# Reading an antibody interface on a bacterial ASCH domain-containing protein

The surface this antibody Fv covers is largely helical, with strand and loop residues alongside, and it mixes aromatic, aliphatic and charged side chains. It belongs to a bacterial ASCH domain-containing protein. Nothing here was measured: all structures and effects on binding are a model's predictions.

Target sequence: MNIIFKEEALSELYETGKTKDKKYKQICKNKRLVDGYIRAVGIIYDVECTDELKNFSFLHYEKLRHQQKEPLSSVRLVNGLVERLLFKETQDGIEVELIEIDSTHYGNKK

Starting design: VH: QVQLVQSGAEVKKPGASVKVSCKASGYTFIIYYIHWVRQAPGQGLEWMGYINPDYDFTKYAQNFQDRVTMTRDTSISTAYMELSRLRSDDTAVYYCARGIGAFPYNAFGYWGQGTTVTVSS VL: DIVMSQSPSSLSASVGDRVTITCKSSQSIYSKQHKKYGLAWYQQKPGKSPKLLIYWADKLESGVPDRFSGSGSGTDFTLTISSLQPEDFATYYCQQYSDGITFGQGTKLEIK

Numbering runs sequentially along each chain and follows no antibody scheme. Binder residues are marked VH or VL, and numbered residues without either mark belong to the target.

## 1. VH Phe57 to Arg and VH Pro104 to Leu

In the starting design, VH Phe57 rests against target Asp46 and VH Pro104 against target Tyr45. Does changing them to Arg and Leu, respectively, improve binding?

No, predicted binding is far worse, and the starting design stays. The arginine keeps contact with Asp46 and hydrogen-bonds to its backbone, but the leucine finds no lasting partner. Losing proline's rigidity and its contact with Tyr45 may be the cost, though neither substitution is tested alone.

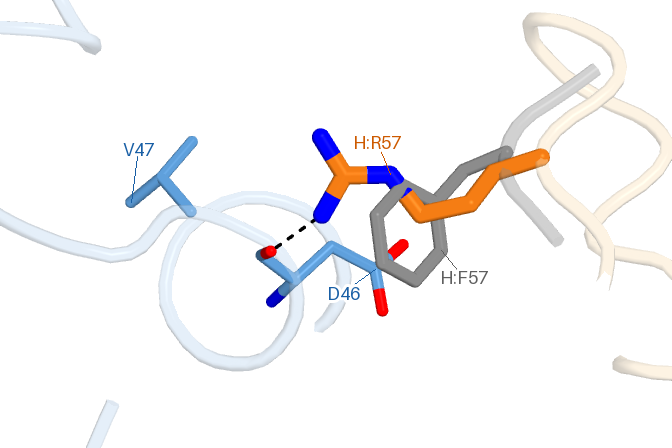
VH Phe57 to Arg beside Asp46 and Val47, with the old side chain gray, the new one orange and target residues blue. Dashes in these pictures mark polar contacts in a single prediction; the text follows the consensus of the predictions, so the two can differ.

## 2. VH Ala102 to Arg

VH Ala102 touches target Tyr14 and hydrogen-bonds to it through its own backbone. Is it true that Arg here would leave binding unaffected?

Yes, predicted binding is essentially unaffected, and the mutant is set aside. Arginine adds a bond to the Tyr14 backbone and reaches Glu15 and Ile38. Losses elsewhere, including the hold of VL Gln33 on Ile3, may offset these gains.

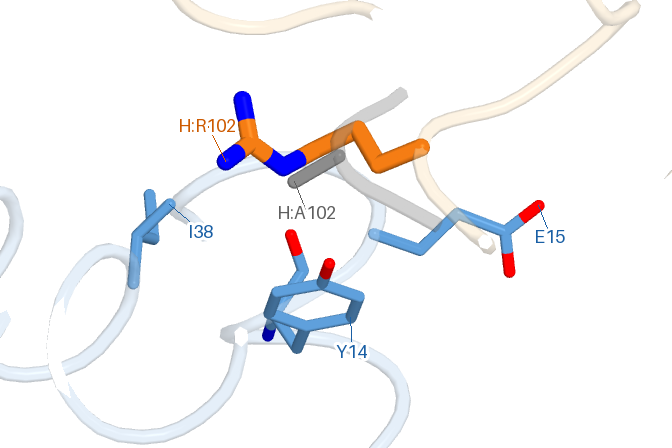
VH Ala102 to Arg, with target Tyr14, Glu15 and Ile38.

## 3. VH Phe103 to Gly and VH Asn106 to Gly

VH Phe103 sits among target Phe5, Tyr14, Glu15 and Tyr45, while VH Asn106 only grazes Glu15. Does glycine at both CDR-H3 positions make the binder stickier?

No, it is predicted to be less sticky and is not kept. VH Gly103 makes only a backbone hydrogen bond to Tyr14, and VH Gly106 has no stable contact. Lost packing or a floppier loop could explain the drop.

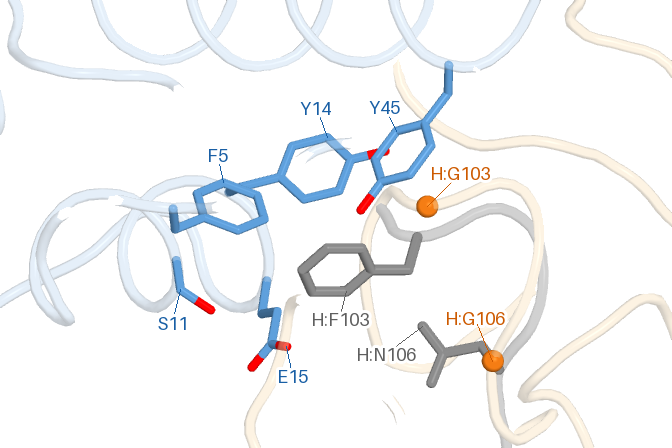
VH Phe103 and VH Asn106 to Gly, with target Phe5, Tyr14, Glu15 and Tyr45.

## 4. VH Ile31 to Leu and VH Tyr33 to Arg

In CDR-H1, VH Ile31 touches target Asp35 and Ile38, and VH Tyr33 hydrogen-bonds to Asp46 and the Gly42 backbone. Do Leu and Arg in their places make the antibody bind better?

Yes, predicted binding goes up, and this becomes the best design so far. The arginine keeps the Gly42 bond, adds one to Tyr14 and forms a salt bridge with Asp46, while the leucine also reaches Arg39. Pairing a positive charge with Asp46 plausibly helps, although either substitution may contribute.

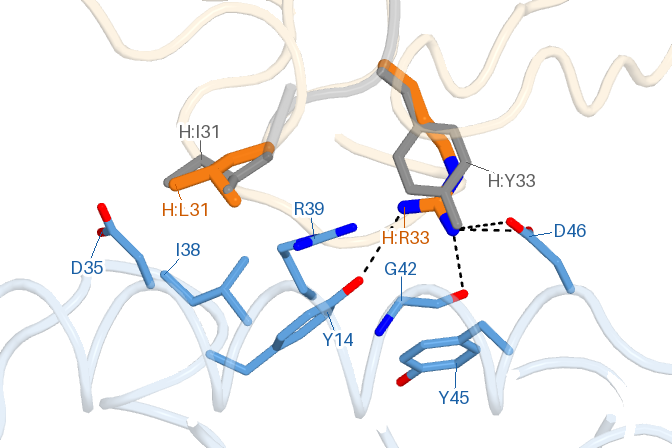
VH Tyr33 to Arg and VH Ile31 to Leu, with target Tyr14, Asp35, Ile38, Arg39, Gly42 and Asp46.

## 5. VH Arg33 to Ser and VH Phe103 to Tyr

VH Arg33 links target Tyr14, Gly42 and Asp46, and VH Phe103 lies against Phe5, Tyr14, Glu15 and Tyr45. Would changing them to Ser and Tyr leave binding as it is?

No, computed binding drops sharply, so both are discarded. Serine loses touch with the target, whereas tyrosine keeps most of the old ring's contacts. This points to the missing arginine as the likelier cause, without isolating it.

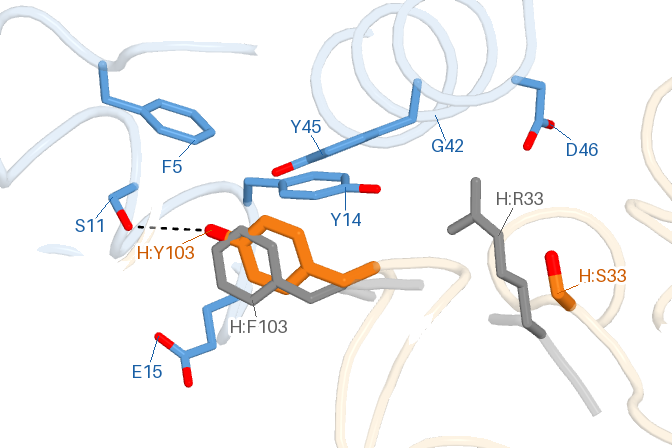
VH Phe103 to Tyr and VH Arg33 to Ser, with target Phe5, Tyr14, Gly42, Tyr45 and Asp46.

## 6. VH Phe103 to Ile

The ring of VH Phe103 spans target Phe5, Tyr14, Glu15 and Tyr45. Does the smaller, branched Ile make the binder stickier?

No, it is modelled as about equally sticky, and phenylalanine stays. Isoleucine touches only Tyr45, while VH Tyr50 and VH Lys59 gain hydrogen bonds to Asp46. The ring's broad contact seems dispensable, or these new bonds compensate for it.

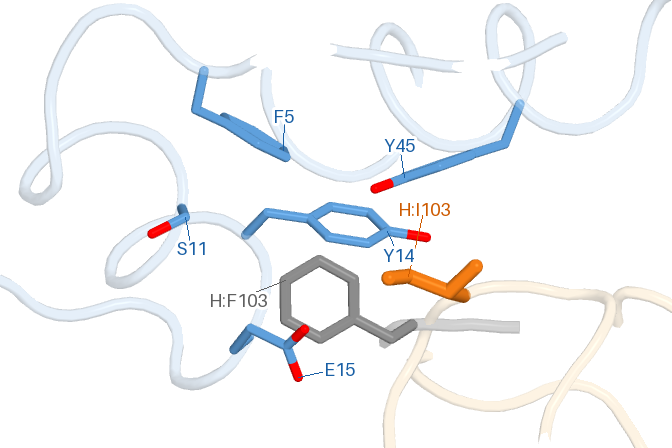
VH Phe103 to Ile, with target Phe5, Tyr14, Glu15 and Tyr45.

## 7. VH Leu31 to Asn and VH Asp54 to Tyr

VH Leu31 contacts target Asp35, Ile38 and Arg39, and VH Asp54 forms a salt bridge with Arg39. Does substituting Asn and Tyr improve binding?

No, predicted binding stays about the same, and neither is kept. Asparagine hydrogen-bonds to Asp35 and Arg39, while tyrosine lies against Arg39, Ile43 and Phe58. These contacts may roughly repay the lost salt bridge.

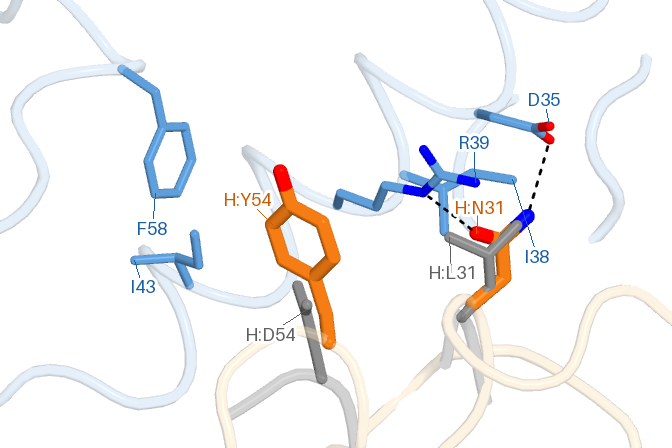
VH Leu31 to Asn and VH Asp54 to Tyr, with target Asp35, Ile38, Arg39, Ile43 and Phe58.

## 8. VH Tyr55 to Leu

VH Tyr55, in CDR-H2, presses against target Ile43, Asp46 and Phe56 and hydrogen-bonds to Asp46. Is it true that Leu would leave binding unaffected?

No, binding is predicted to rise, making this the best design so far. Leucine keeps the hydrophobic contacts with Ile43 and Phe56, and VH Tyr50 now bonds to Asp46. A compact nonpolar side chain probably suits this patch while leaving Asp46 room for other partners.

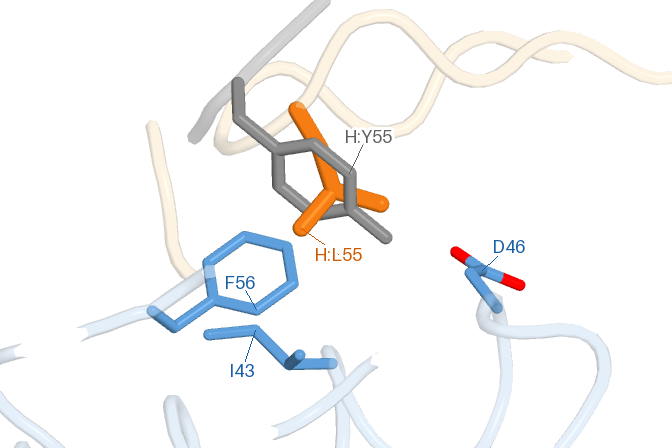
VH Tyr55 to Leu, with target Ile43, Asp46 and Phe56.

## 9. VH Ala102 to Arg and VH Phe103 to Gln

VH Ala102 meets target Tyr14, and VH Phe103 touches Phe5, Tyr14, Glu15 and Tyr45. Does changing these neighbours to Arg and Gln make the binder stickier?

Yes, it is predicted to be stickier, and both substitutions carry forward. The binder shifts on the target: arginine hydrogen-bonds with Tyr14 and Glu15 and reaches Thr16, while glutamine bonds to Tyr45. The same arginine made little difference alone in the starting design, so the gain may depend on the glutamine, the substitutions kept since then, or both.

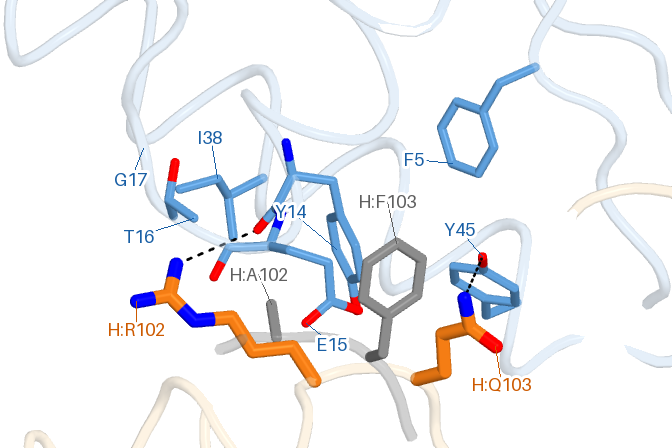
VH Ala102 to Arg and VH Phe103 to Gln, with target Phe5, Tyr14, Glu15, Thr16 and Tyr45.

## 10. VH Asp54 to Asn and VH Gln103 to Lys

VH Asp54 pairs with target Arg39, and VH Gln103 hydrogen-bonds to Tyr45. Do Asn and Lys in their places give better binding?

No, computed binding is about the same, and the best design so far stands. Asparagine merely brushes Arg39, and lysine rests on Tyr45 without the hydrogen bond. Neither lost interaction appears essential, though a new bond from VL Gln33 to Ser11 may compensate.

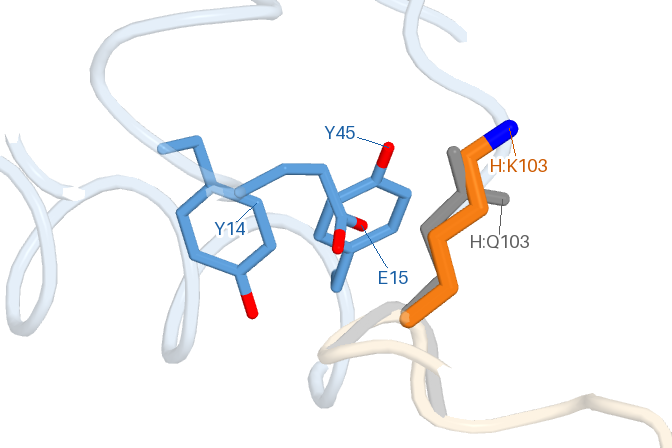
VH Gln103 to Lys, with target Tyr14, Glu15 and Tyr45.

## 11. VH Gln103 to Met

VH Gln103 both leans on target Tyr45 and hydrogen-bonds to it. Is it true that Met, similar in size but nonpolar, would leave binding unaffected?

No, predicted binding falls steeply, so glutamine stays. Methionine touches Tyr45 without bonding, and VH Arg102 stops packing against Glu15. The tolerated lysine also lacks the bond, so its loss is an incomplete explanation. In this version of the loop, the position may prefer a polar tip.

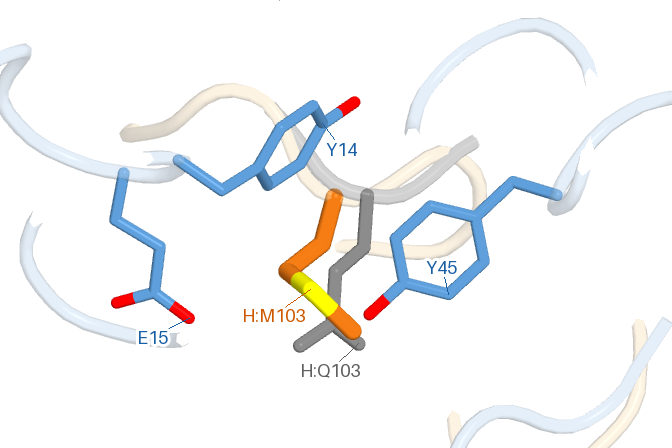
VH Gln103 to Met, with target Tyr14, Glu15 and Tyr45.

## 12. VH Asn52 to Tyr

VH Asn52, in CDR-H2, hydrogen-bonds to target Asp46. Does Tyr here make the binder stickier?

No, the mutant is modelled as far less sticky and is dropped. Tyrosine settles against Gly42 instead of bonding to Asp46, and VH Lys59 loses its bond to the Asp46 backbone. The bulky ring probably disrupts a polar network that the small amide fits.

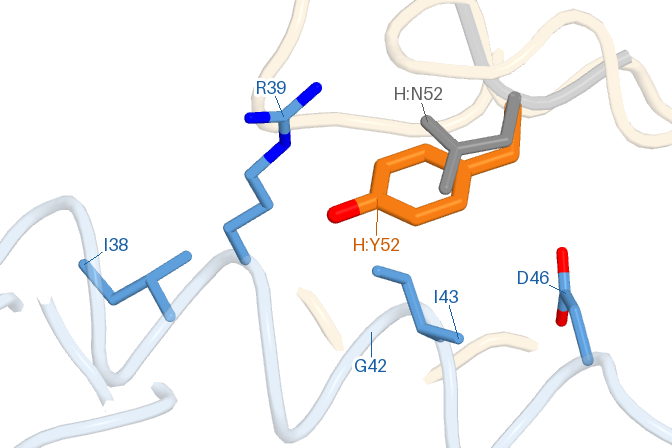
VH Asn52 to Tyr, with target Ile38, Arg39, Gly42, Ile43 and Asp46.

## 13. VH Phe57 to Ser and VH Gln103 to Tyr

VH Phe57 lies against target Asp46, and VH Gln103 bonds to Tyr45. Does replacing them with Ser and Tyr improve binding?

No, predicted binding is far worse, and neither is kept. Serine hydrogen-bonds to Asp46, and tyrosine contacts Phe5, Tyr14, Glu15 and Tyr45 and bonds to the Ser11 backbone. These gains do not explain the drop. As with methionine, VH Arg102 loses its packing against Glu15, but removing the VH Phe57 ring may also matter.

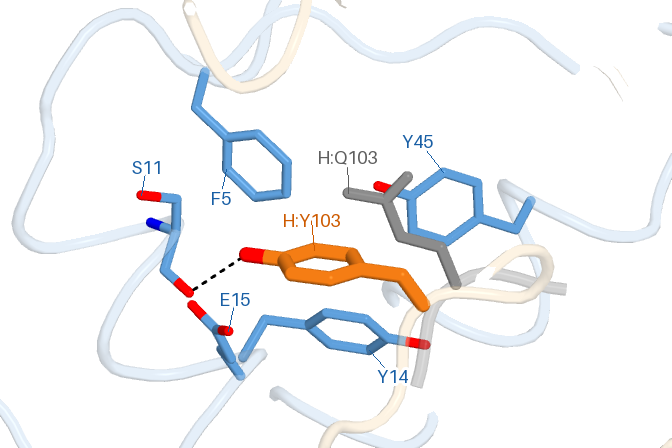
VH Gln103 to Tyr, with target Phe5, Ser11, Tyr14, Glu15 and Tyr45.

## 14. VH Phe57 to Met

The VH Phe57 ring rests on target Asp46. Would a flexible Met leave binding unaffected?

Yes, predicted binding is essentially unchanged, and phenylalanine stays. Methionine keeps the Asp46 contact and also reaches Phe56, suggesting that nonpolar bulk is enough here without an aromatic ring.

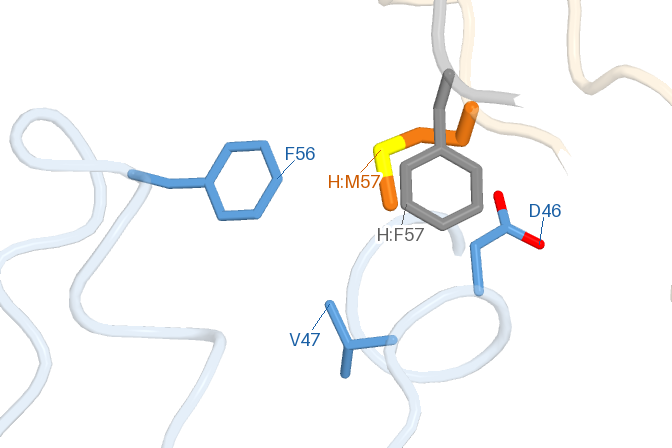
VH Phe57 to Met, with target Asp46, Val47 and Phe56.

## What this target wants from a binder

The best design overall is mutant 9, predicted to bind far better than the start and modelled with a confident interface. It carries VH Leu31, VH Arg33, VH Leu55, VH Arg102 and VH Gln103.

Final design: VH: QVQLVQSGAEVKKPGASVKVSCKASGYTFILYRIHWVRQAPGQGLEWMGYINPDLDFTKYAQNFQDRVTMTRDTSISTAYMELSRLRSDDTAVYYCARGIGRQPYNAFGYWGQGTTVTVSS VL: DIVMSQSPSSLSASVGDRVTITCKSSQSIYSKQHKKYGLAWYQQKPGKSPKLLIYWADKLESGVPDRFSGSGSGTDFTLTISSLQPEDFATYYCQQYSDGITFGQGTKLEIK

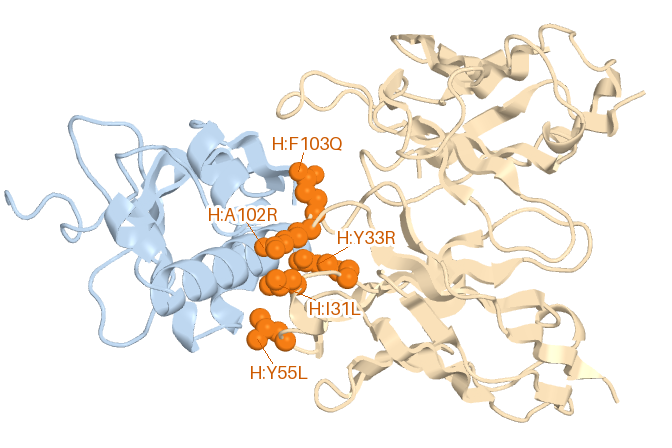
The whole final complex, with the target pale blue, the binder pale orange and side chains that differ from the start as orange spheres.

The predictions favor surrounding target Asp46 with positive charge and hydrogen-bond donors: VH Arg33, VH Tyr50, the small VH Asn52, and VH Lys59, which also pairs with Glu48. Beside this network they favor nonpolar side chains, with VH Leu55 against Ile43 and Phe56, and Phe or Met at VH position 57.

In CDR-H3, they favor VH Arg102 along Tyr14, Glu15 and Thr16, combined with a long polar side chain at VH position 103, which joins VH Pro104 on Tyr45. VH positions 31 and 54 appear more forgiving, while VL Lys32 and VL Gln33 add contacts with Ile4 and Phe5.

The predictions argue most clearly against Tyr at VH position 52 and, next to VH Arg102, Met at VH position 103. Paired substitutions also suggest caution about removing VH Arg33 or VH Pro104, making VH position 57 polar, placing Tyr at VH position 103, or adding glycines to CDR-H3.